# Mutating a minibinder against a Methanotorris DUF473 protein

The target was a DUF473 domain-containing protein from Methanotorris. Its site combined a helical patch, neighbouring strands and flanking loops, and the binder was a 68-residue, three-helix miniprotein.

Target sequence: MRIIALAGISPHALSELIKNHIKTLNLKSADNLLALKSVDVGDFVFITSVVKDDIIPGTEGIIGRIRKISIIHQKTPPEVSEERECVVGKVQIEMIGFGTCVDIAEMEVLSPLILDVVMKSIY

Starting binder: SAREFEELYEIIQRYKNGELSKREFKEKLRRLRERLERILAELSPGYVEEREFVSSMISLINTILKNV

Predicted structure:
Amino acid sequence: MRIIALAGISPHALSELIKNHIKTLNLKSADNLLALKSVDVGDFVFITSVVKDDIIPGTEGIIGRIRKISIIHQKTPPEVSEERECVVGKVQIEMIGFGTCVDIAEMEVLSPLILDVVMKSIY
Amino acid sequence: SAREFEELYEIIQRYKNGELSKREFKEKLRRLRERLERILAELSPGYVEEREFVSSMISLINTILKNV
């Protein structure tokens, strides 16, 4: 199956997702925020602690389903102007199972990383 | 910041849609990178999350400019 990758996710967040089968991830990097612009509620994603540039065939991760997406503008405390807002992407993920990357489906610098993955029959 | 991220997204979309030439695209990215570098220089070291967000945009622009 071809799905978008969310890369560089903290091992702690992955452990909580595995334990609880659902978790809201807080995405703060430009790369992951751009990936969020390309997905909708109900879409599947491949979630890994491996950073984007290091993902290769054989990389393992979690296959999840998006339940909620929100992009939040967080203002910096009063010392900084309101024009210096940060962006946080909050994405609620339901764990579907484990998967393995079998190929890099799209590796374009201007697009989200898209992987060909196979699901391991786990949950 | 949020404004600069939305501008980065729009510049990328315009190039992918054929609205910008390669030269125009790279020039807009260079100008945006200059603004981000000034913002980063003005942020105190204690604003870790804001600095990381700005730095991630600079890093992404650098990667695009090397590969486009």

All structures and changes in binding were computed, and none was measured. Each trial mutated the best design so far, called the reference, and was compared with it. Target residues are labelled as such; all others belong to the binder.

## Helix 3 and the target's L110 loop

Trial 1 made E50W/T63K in helix 3. E50 had hydrogen-bonded to target T76 and touched target C86, while T63 only grazed target V109. The predicted affinity exceeded that of the starting design, and the variant became the reference. W50 lay against target K75, T76, P77 and C86, and K63 formed a salt bridge with target D53. The broad ring, the new charge pair or both may have helped.

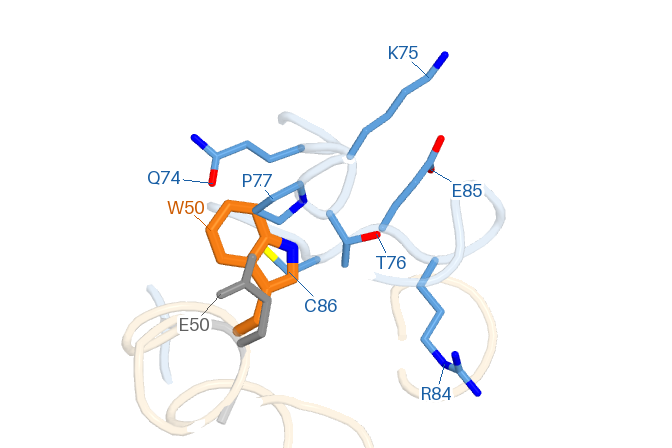
E50W near target K75, T76, P77 and C86, with the old side chain gray, the new one orange and target residues blue. Here and below, any dashes link polar atoms that lie close in one sampled model; the text follows the consensus of the predictions, so the two can differ.

Trial 2 made Y15W/K16V in helix 1. Both original residues had touched target L110, and K16 also hydrogen-bonded to target S111. On this prediction, the pair would make binding far weaker, and it was dropped. W15 still met target L110, but V16 had no lasting contact. Tryptophan's bulk or valine's low helix propensity could have been responsible.

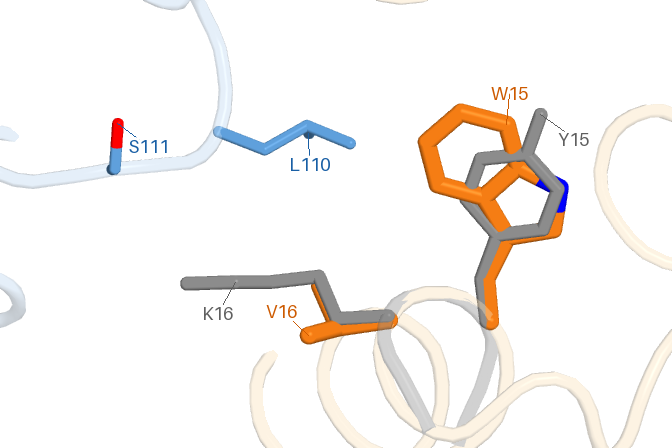
Y15W/K16V beside target L110 and S111.

Trial 3 made L60V/I64Y in helix 3, where L60 had rested on target L34, and I64 on target V109 and L110. The pair was a predicted gain for binding and was carried forward. V60 sat against target A30 and D31, while Y64 kept the old contacts and added a hydrogen bond to the target L110 backbone. I12 shifted from target L110 to target L34, suggesting that the helices had settled into a better fit.

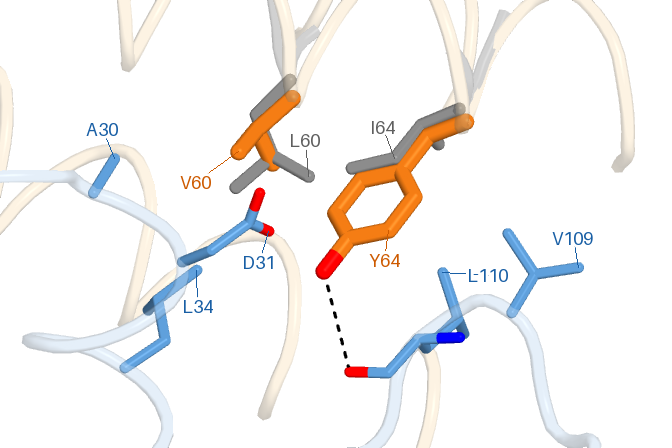
L60V/I64Y among target A30, D31, L34, V109 and L110.

Trial 4 made K16Y/F53Q. K16 had touched target L110, and F53, in helix 3, had packed against target L33, C86 and V87. The modelled interface was plausibly more stable, and both mutations entered the reference. Q53 stayed against target C86 and V87 and hydrogen-bonded to the backbone of target K28 and V87, whereas Y16 scarcely reached target L110. Glutamine's amide can both donate and accept hydrogen bonds, which may suit this exposed backbone.

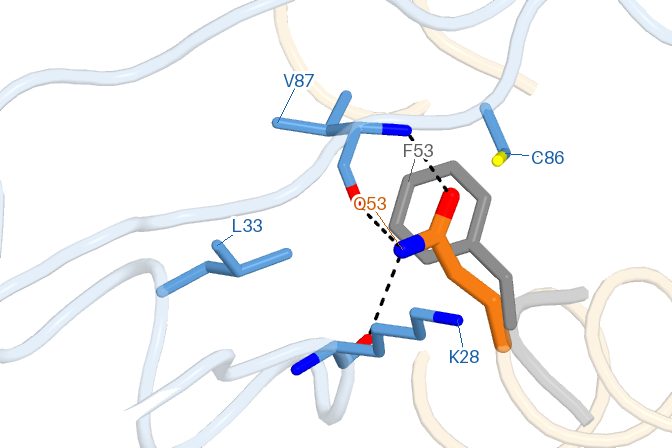
F53Q with target K28, L33, C86 and V87.

Trial 5 made Y16K/R31E. Y16 had only brushed target L110, and R31, in helix 2, had no steady partner on the target. Predicted affinity was about retained, and the reference stayed. K16 regained contact with target L110, as did Y15 and F25, while E31 remained off the interface. Since restoring lysine changed little, the previous gain probably came from F53Q.

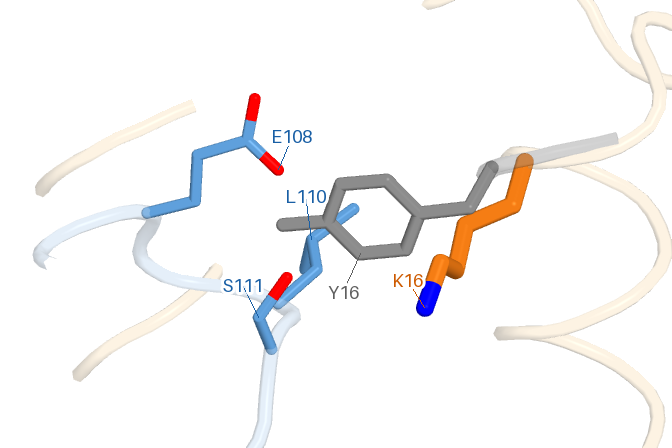
Y16K near target E108, L110 and S111.

Trial 6 made Y16R/Y64A. Y16 had lain at the edge of target L110, while Y64 packed against that leucine and hydrogen-bonded to the target S111 backbone. The computed affinity roughly equalled that of the reference, which was kept. R16 skimmed the loop and A64 still touched target L110. New contacts from I12, F25 and V68 to the same loop may have offset the missing ring.

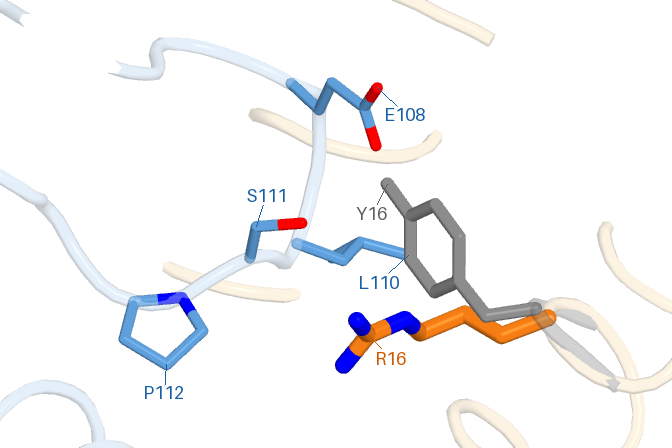
Y16R near target E108, L110, S111 and P112.

## The target's backbone from K28 to D31

Trial 7 made Q53W/S56W in helix 3. Q53 had bonded to the backbone of target K28 and V87; S56 had touched target S29 and bonded to the target A30 backbone. Binding was predicted to be far weaker, and the pair was discarded. The binder could not be placed reliably, so no new contacts could be assigned. Two tryptophans probably overfilled a closely fitting polar patch.

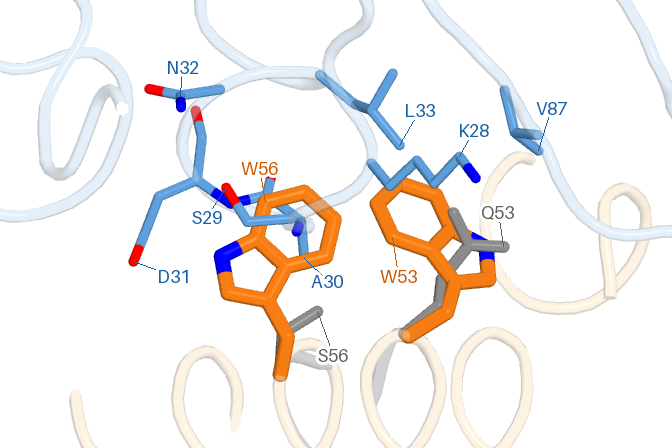
Q53W/S56W laid onto the reference's pose, near target K28, S29, A30 and V87.

Trial 8 made E42S/S56N. E42, in helix 2, had formed a salt bridge with target R84, and S56 had sat at target S29 and A30. This was a predicted loss for binding and was not kept. S42 made no steady contact, while N56 hydrogen-bonded to the backbone of both target A30 and D31. The lost bridge may have outweighed the extra bond, or asparagine may have disturbed Q53 and V60, which both lost packing.

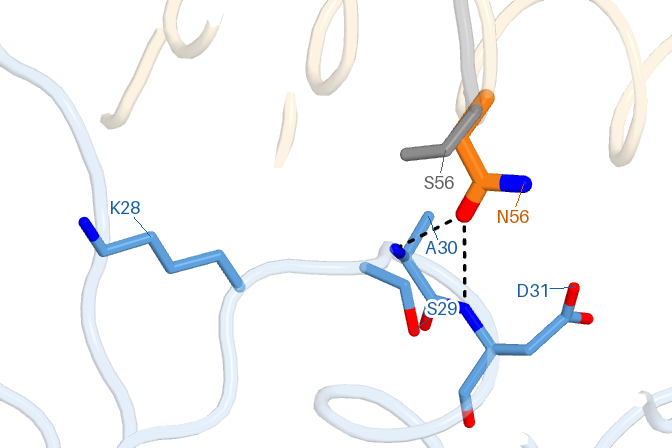
S56N beside target K28, S29, A30 and D31.

## Helix 1 along the target's helix and strands

Trial 9 made A2K/E6L. A2 had nestled against target H73 and E85, with a backbone-to-backbone hydrogen bond to the latter, and E6 had formed a salt bridge with target K37. The modelled interface was plausibly less stable, so the reference stood. K2 touched target H73 and V87, and L6 found no partner. Losing the charge pair or position 2's hold on target E85 was the likely cost, although S1 took over the backbone bond.

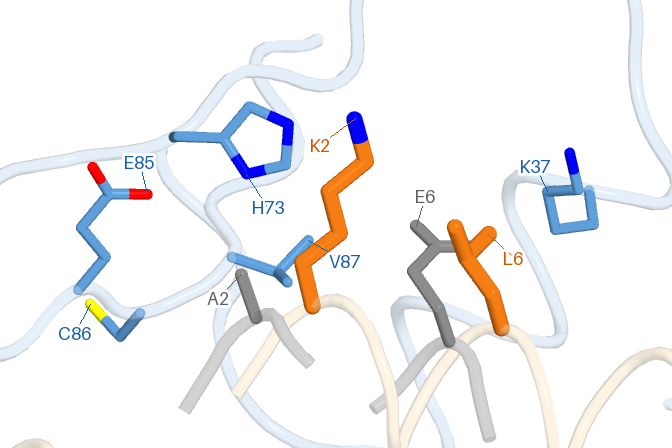
A2K/E6L with target K37, H73, E85 and V87.

Trial 10 made F5Y/Y16D. F5 had been seated among target L33, L34, K37 and V87, while Y16 grazed target L110. Predicted affinity was greatly diminished, and the pair was rejected. Y5 kept those neighbours and hydrogen-bonded to the target L33 backbone; D16 made no steady contact. The contacts did not explain so large a drop, though burying a hydroxyl and placing aspartate in a helix can both be costly.

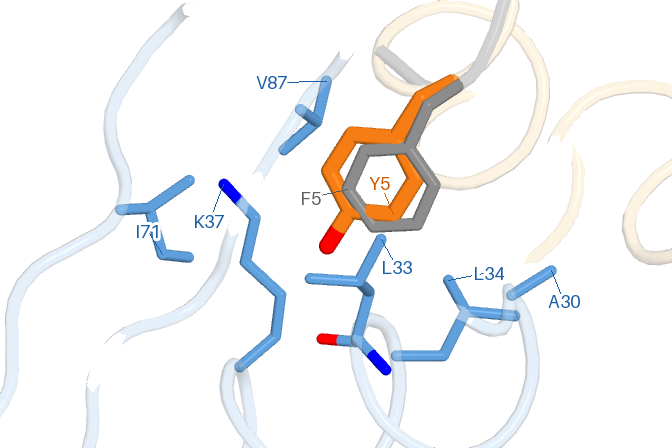
F5Y among target L33, L34, K37 and V87.

Trial 11 made F5V/E6N, replacing the ring in that same pocket and the glutamate paired with target K37. The expected affinity trailed far behind that of the reference, which remained. V5 reached only target L33, and N6 offered target K37 a hydrogen bond in place of the salt bridge. A2 and I12 also lost packing. An underfilled pocket and a missing charge may together have loosened helix 1.

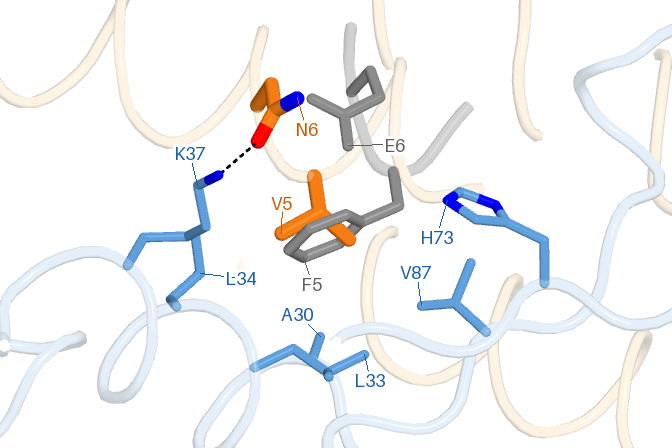
F5V/E6N with target L33, L34, K37 and V87.

Trial 12 made A2R/I12V. A2 had contacted target H73 and E85, and I12 had leaned on target L34. On this prediction, the pair would weaken binding, and it was set aside. R2 kept alanine's contacts and added a hydrogen bond to target H73 and a salt bridge with target E85, but V12 fell out of contact. The added polar bonds, which compete with water, may not have repaid the lost hydrophobic packing.

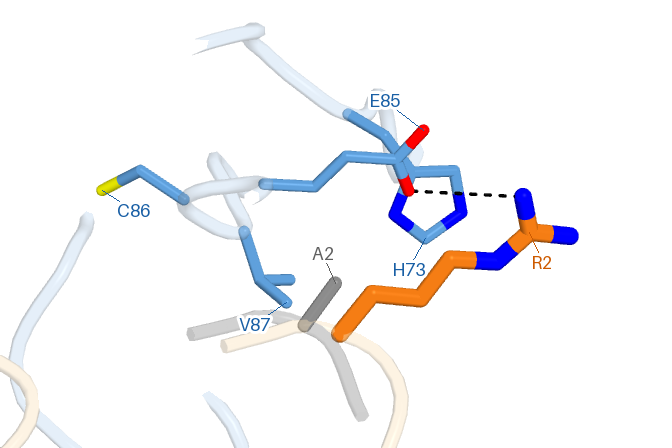
A2R beside target H73, E85, C86 and V87.

## Between the target's helices and its L110 loop

Trial 13 made I12M/K63Y. I12 had touched target L34, and K63 had paired with target D53. The result was a computed loss for binding, leaving the reference unchanged. M12 reached both target L34 and L110, while Y63 only brushed target V109. The missing salt bridge was a likely cause, although methionine's effect was not separated from it.

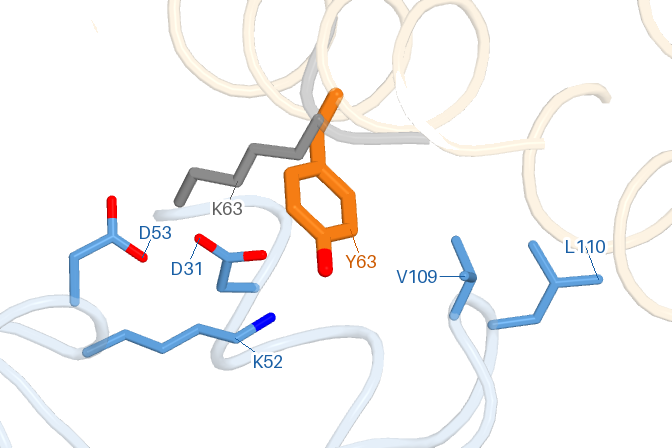
K63Y near target D31, K52, D53 and V109.

Trial 14 made E6L/V60I. E6 had paired with target K37, and V60 had rested on target A30. The predicted interface was plausibly far less stable, and the variant was dropped. L6 again lost the salt bridge, while I60 spread across target A30, D31 and L34. Both trials containing E6L fared poorly, pointing to the charge pair, though crowding by isoleucine could have contributed.

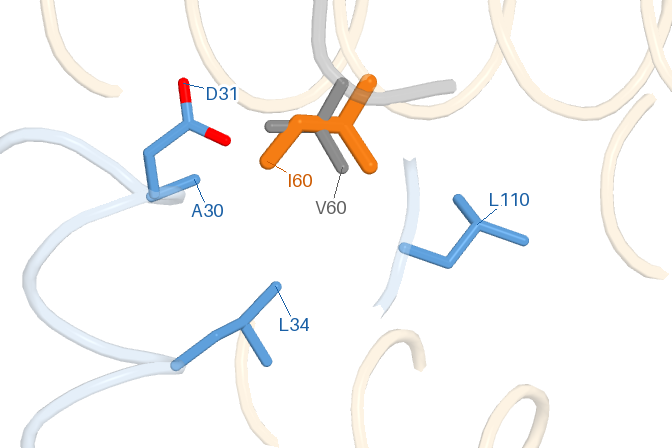
V60I with target A30, D31, L34 and L110.

Trial 15 made E6Q/V60K, changing the same partners of target K37 and A30. Modelled affinity was sharply diminished, and neither mutation was kept. Q6 hardly reached target K37. K60 formed a salt bridge with target D31, touched target L34 and bonded to the target V109 backbone, but lay close to target K52. Repulsion between those lysines may have compounded the loss of charge at position 6.

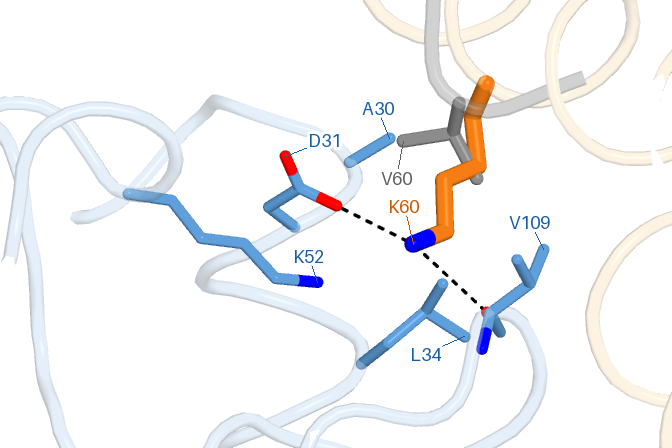
V60K among target A30, D31, L34, K52 and V109.

Trial 16 made E49D/K63R in helix 3, where E49 had formed a salt bridge with target K28, and K63 with target D53. The predicted affinity about matched that of the reference, which stayed. Both bridges survived, probably explaining the tolerance. R63 also paired with target D31 and touched target L110, but its closeness to the positive target K52 may have cancelled any benefit.

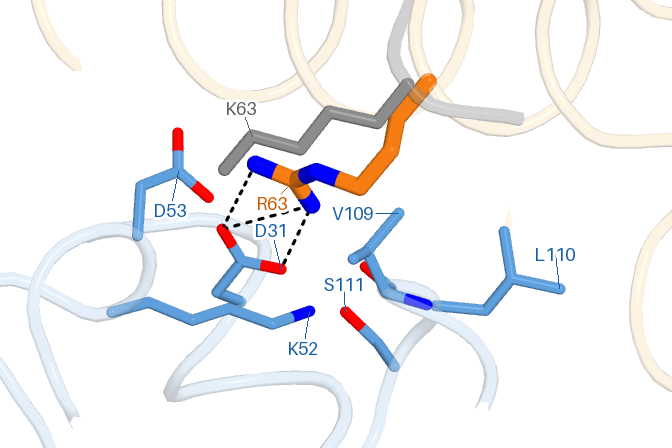
K63R near target D31, K52, D53 and L110.

## The target's K28 and L110 loops

Trial 17 made Y16H/Q53N. Y16 had skimmed target L110, and Q53 had linked the backbone of target K28 and V87. Binding was predicted to be much weaker, and the pair was discarded. H16 had no steady contact; N53 kept the bond to target K28 but lost target C86 and V87. Asparagine, one methylene shorter than glutamine, probably could not span the gap.

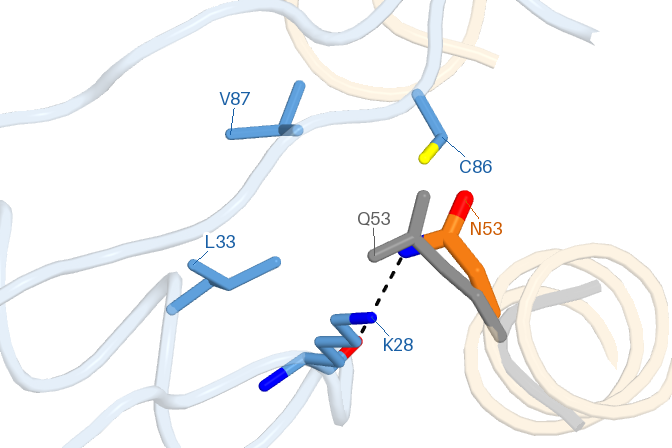
Q53N with target K28, L33, C86 and V87.

Trial 18 made I12N/Y16K. I12 had packed against target L34, with Y16 on the fringe of target L110. The pair was a predicted loss for binding and was not adopted. Both new residues hydrogen-bonded to the target L110 backbone, and K16 also to target S111. Because Y16K had been tolerated in trial 5, losing the hydrophobic side chain at position 12 was the likelier cause.

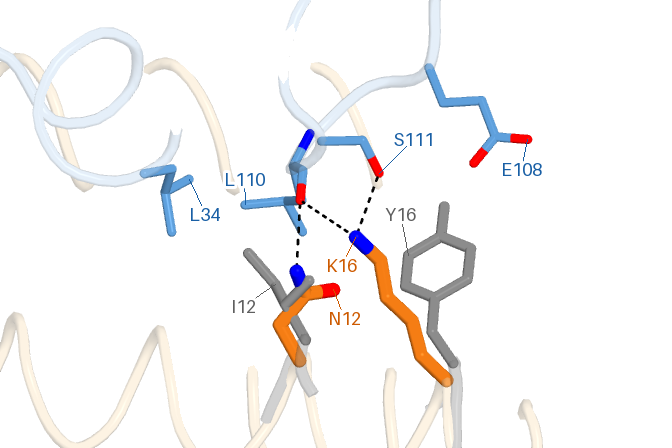
I12N/Y16K near target L34, E108, L110 and S111.

## The whole interface

The best design was the reference established in trial 4, carrying K16Y/E50W/F53Q/L60V/T63K/I64Y. It was predicted to bind far better than the start, with a confidently modelled interface.

Final binder: SAREFEELYEIIQRYYNGELSKREFKEKLRRLRERLERILAELSPGYVEWREQVSSMISVINKYLKNV

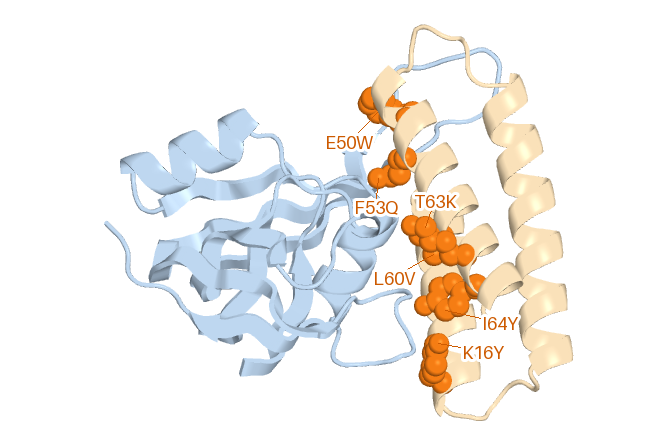
The final complex, with the target pale blue, the binder pale orange and side chains that differ from the start as orange spheres.

Mutations came in pairs, so preferences at single positions remain inferences. On helix 1, the predictions favored a small A2 beside target E85, phenylalanine at 5 among target L33, L34 and V87, an acidic residue at 6 facing target K37, and a hydrophobic I12 against target L34. On helix 3, they favored a broad W50 over target T76 and C86, glutamine at 53 to span the backbone of target K28 and V87, and compact S56 and V60 beside target A30.

They also favored complementary charges: negative at 42 and 49 for target R84 and K28, and positive at 63 for target D53. Position 16 tolerated tyrosine, lysine or arginine, and position 64 tyrosine or, alongside R16, alanine. The predictions argued against removing salt bridges, putting bulky rings at both 53 and 56, shortening 5 or 53, and trading hydrophobic packing for extra hydrogen bonds.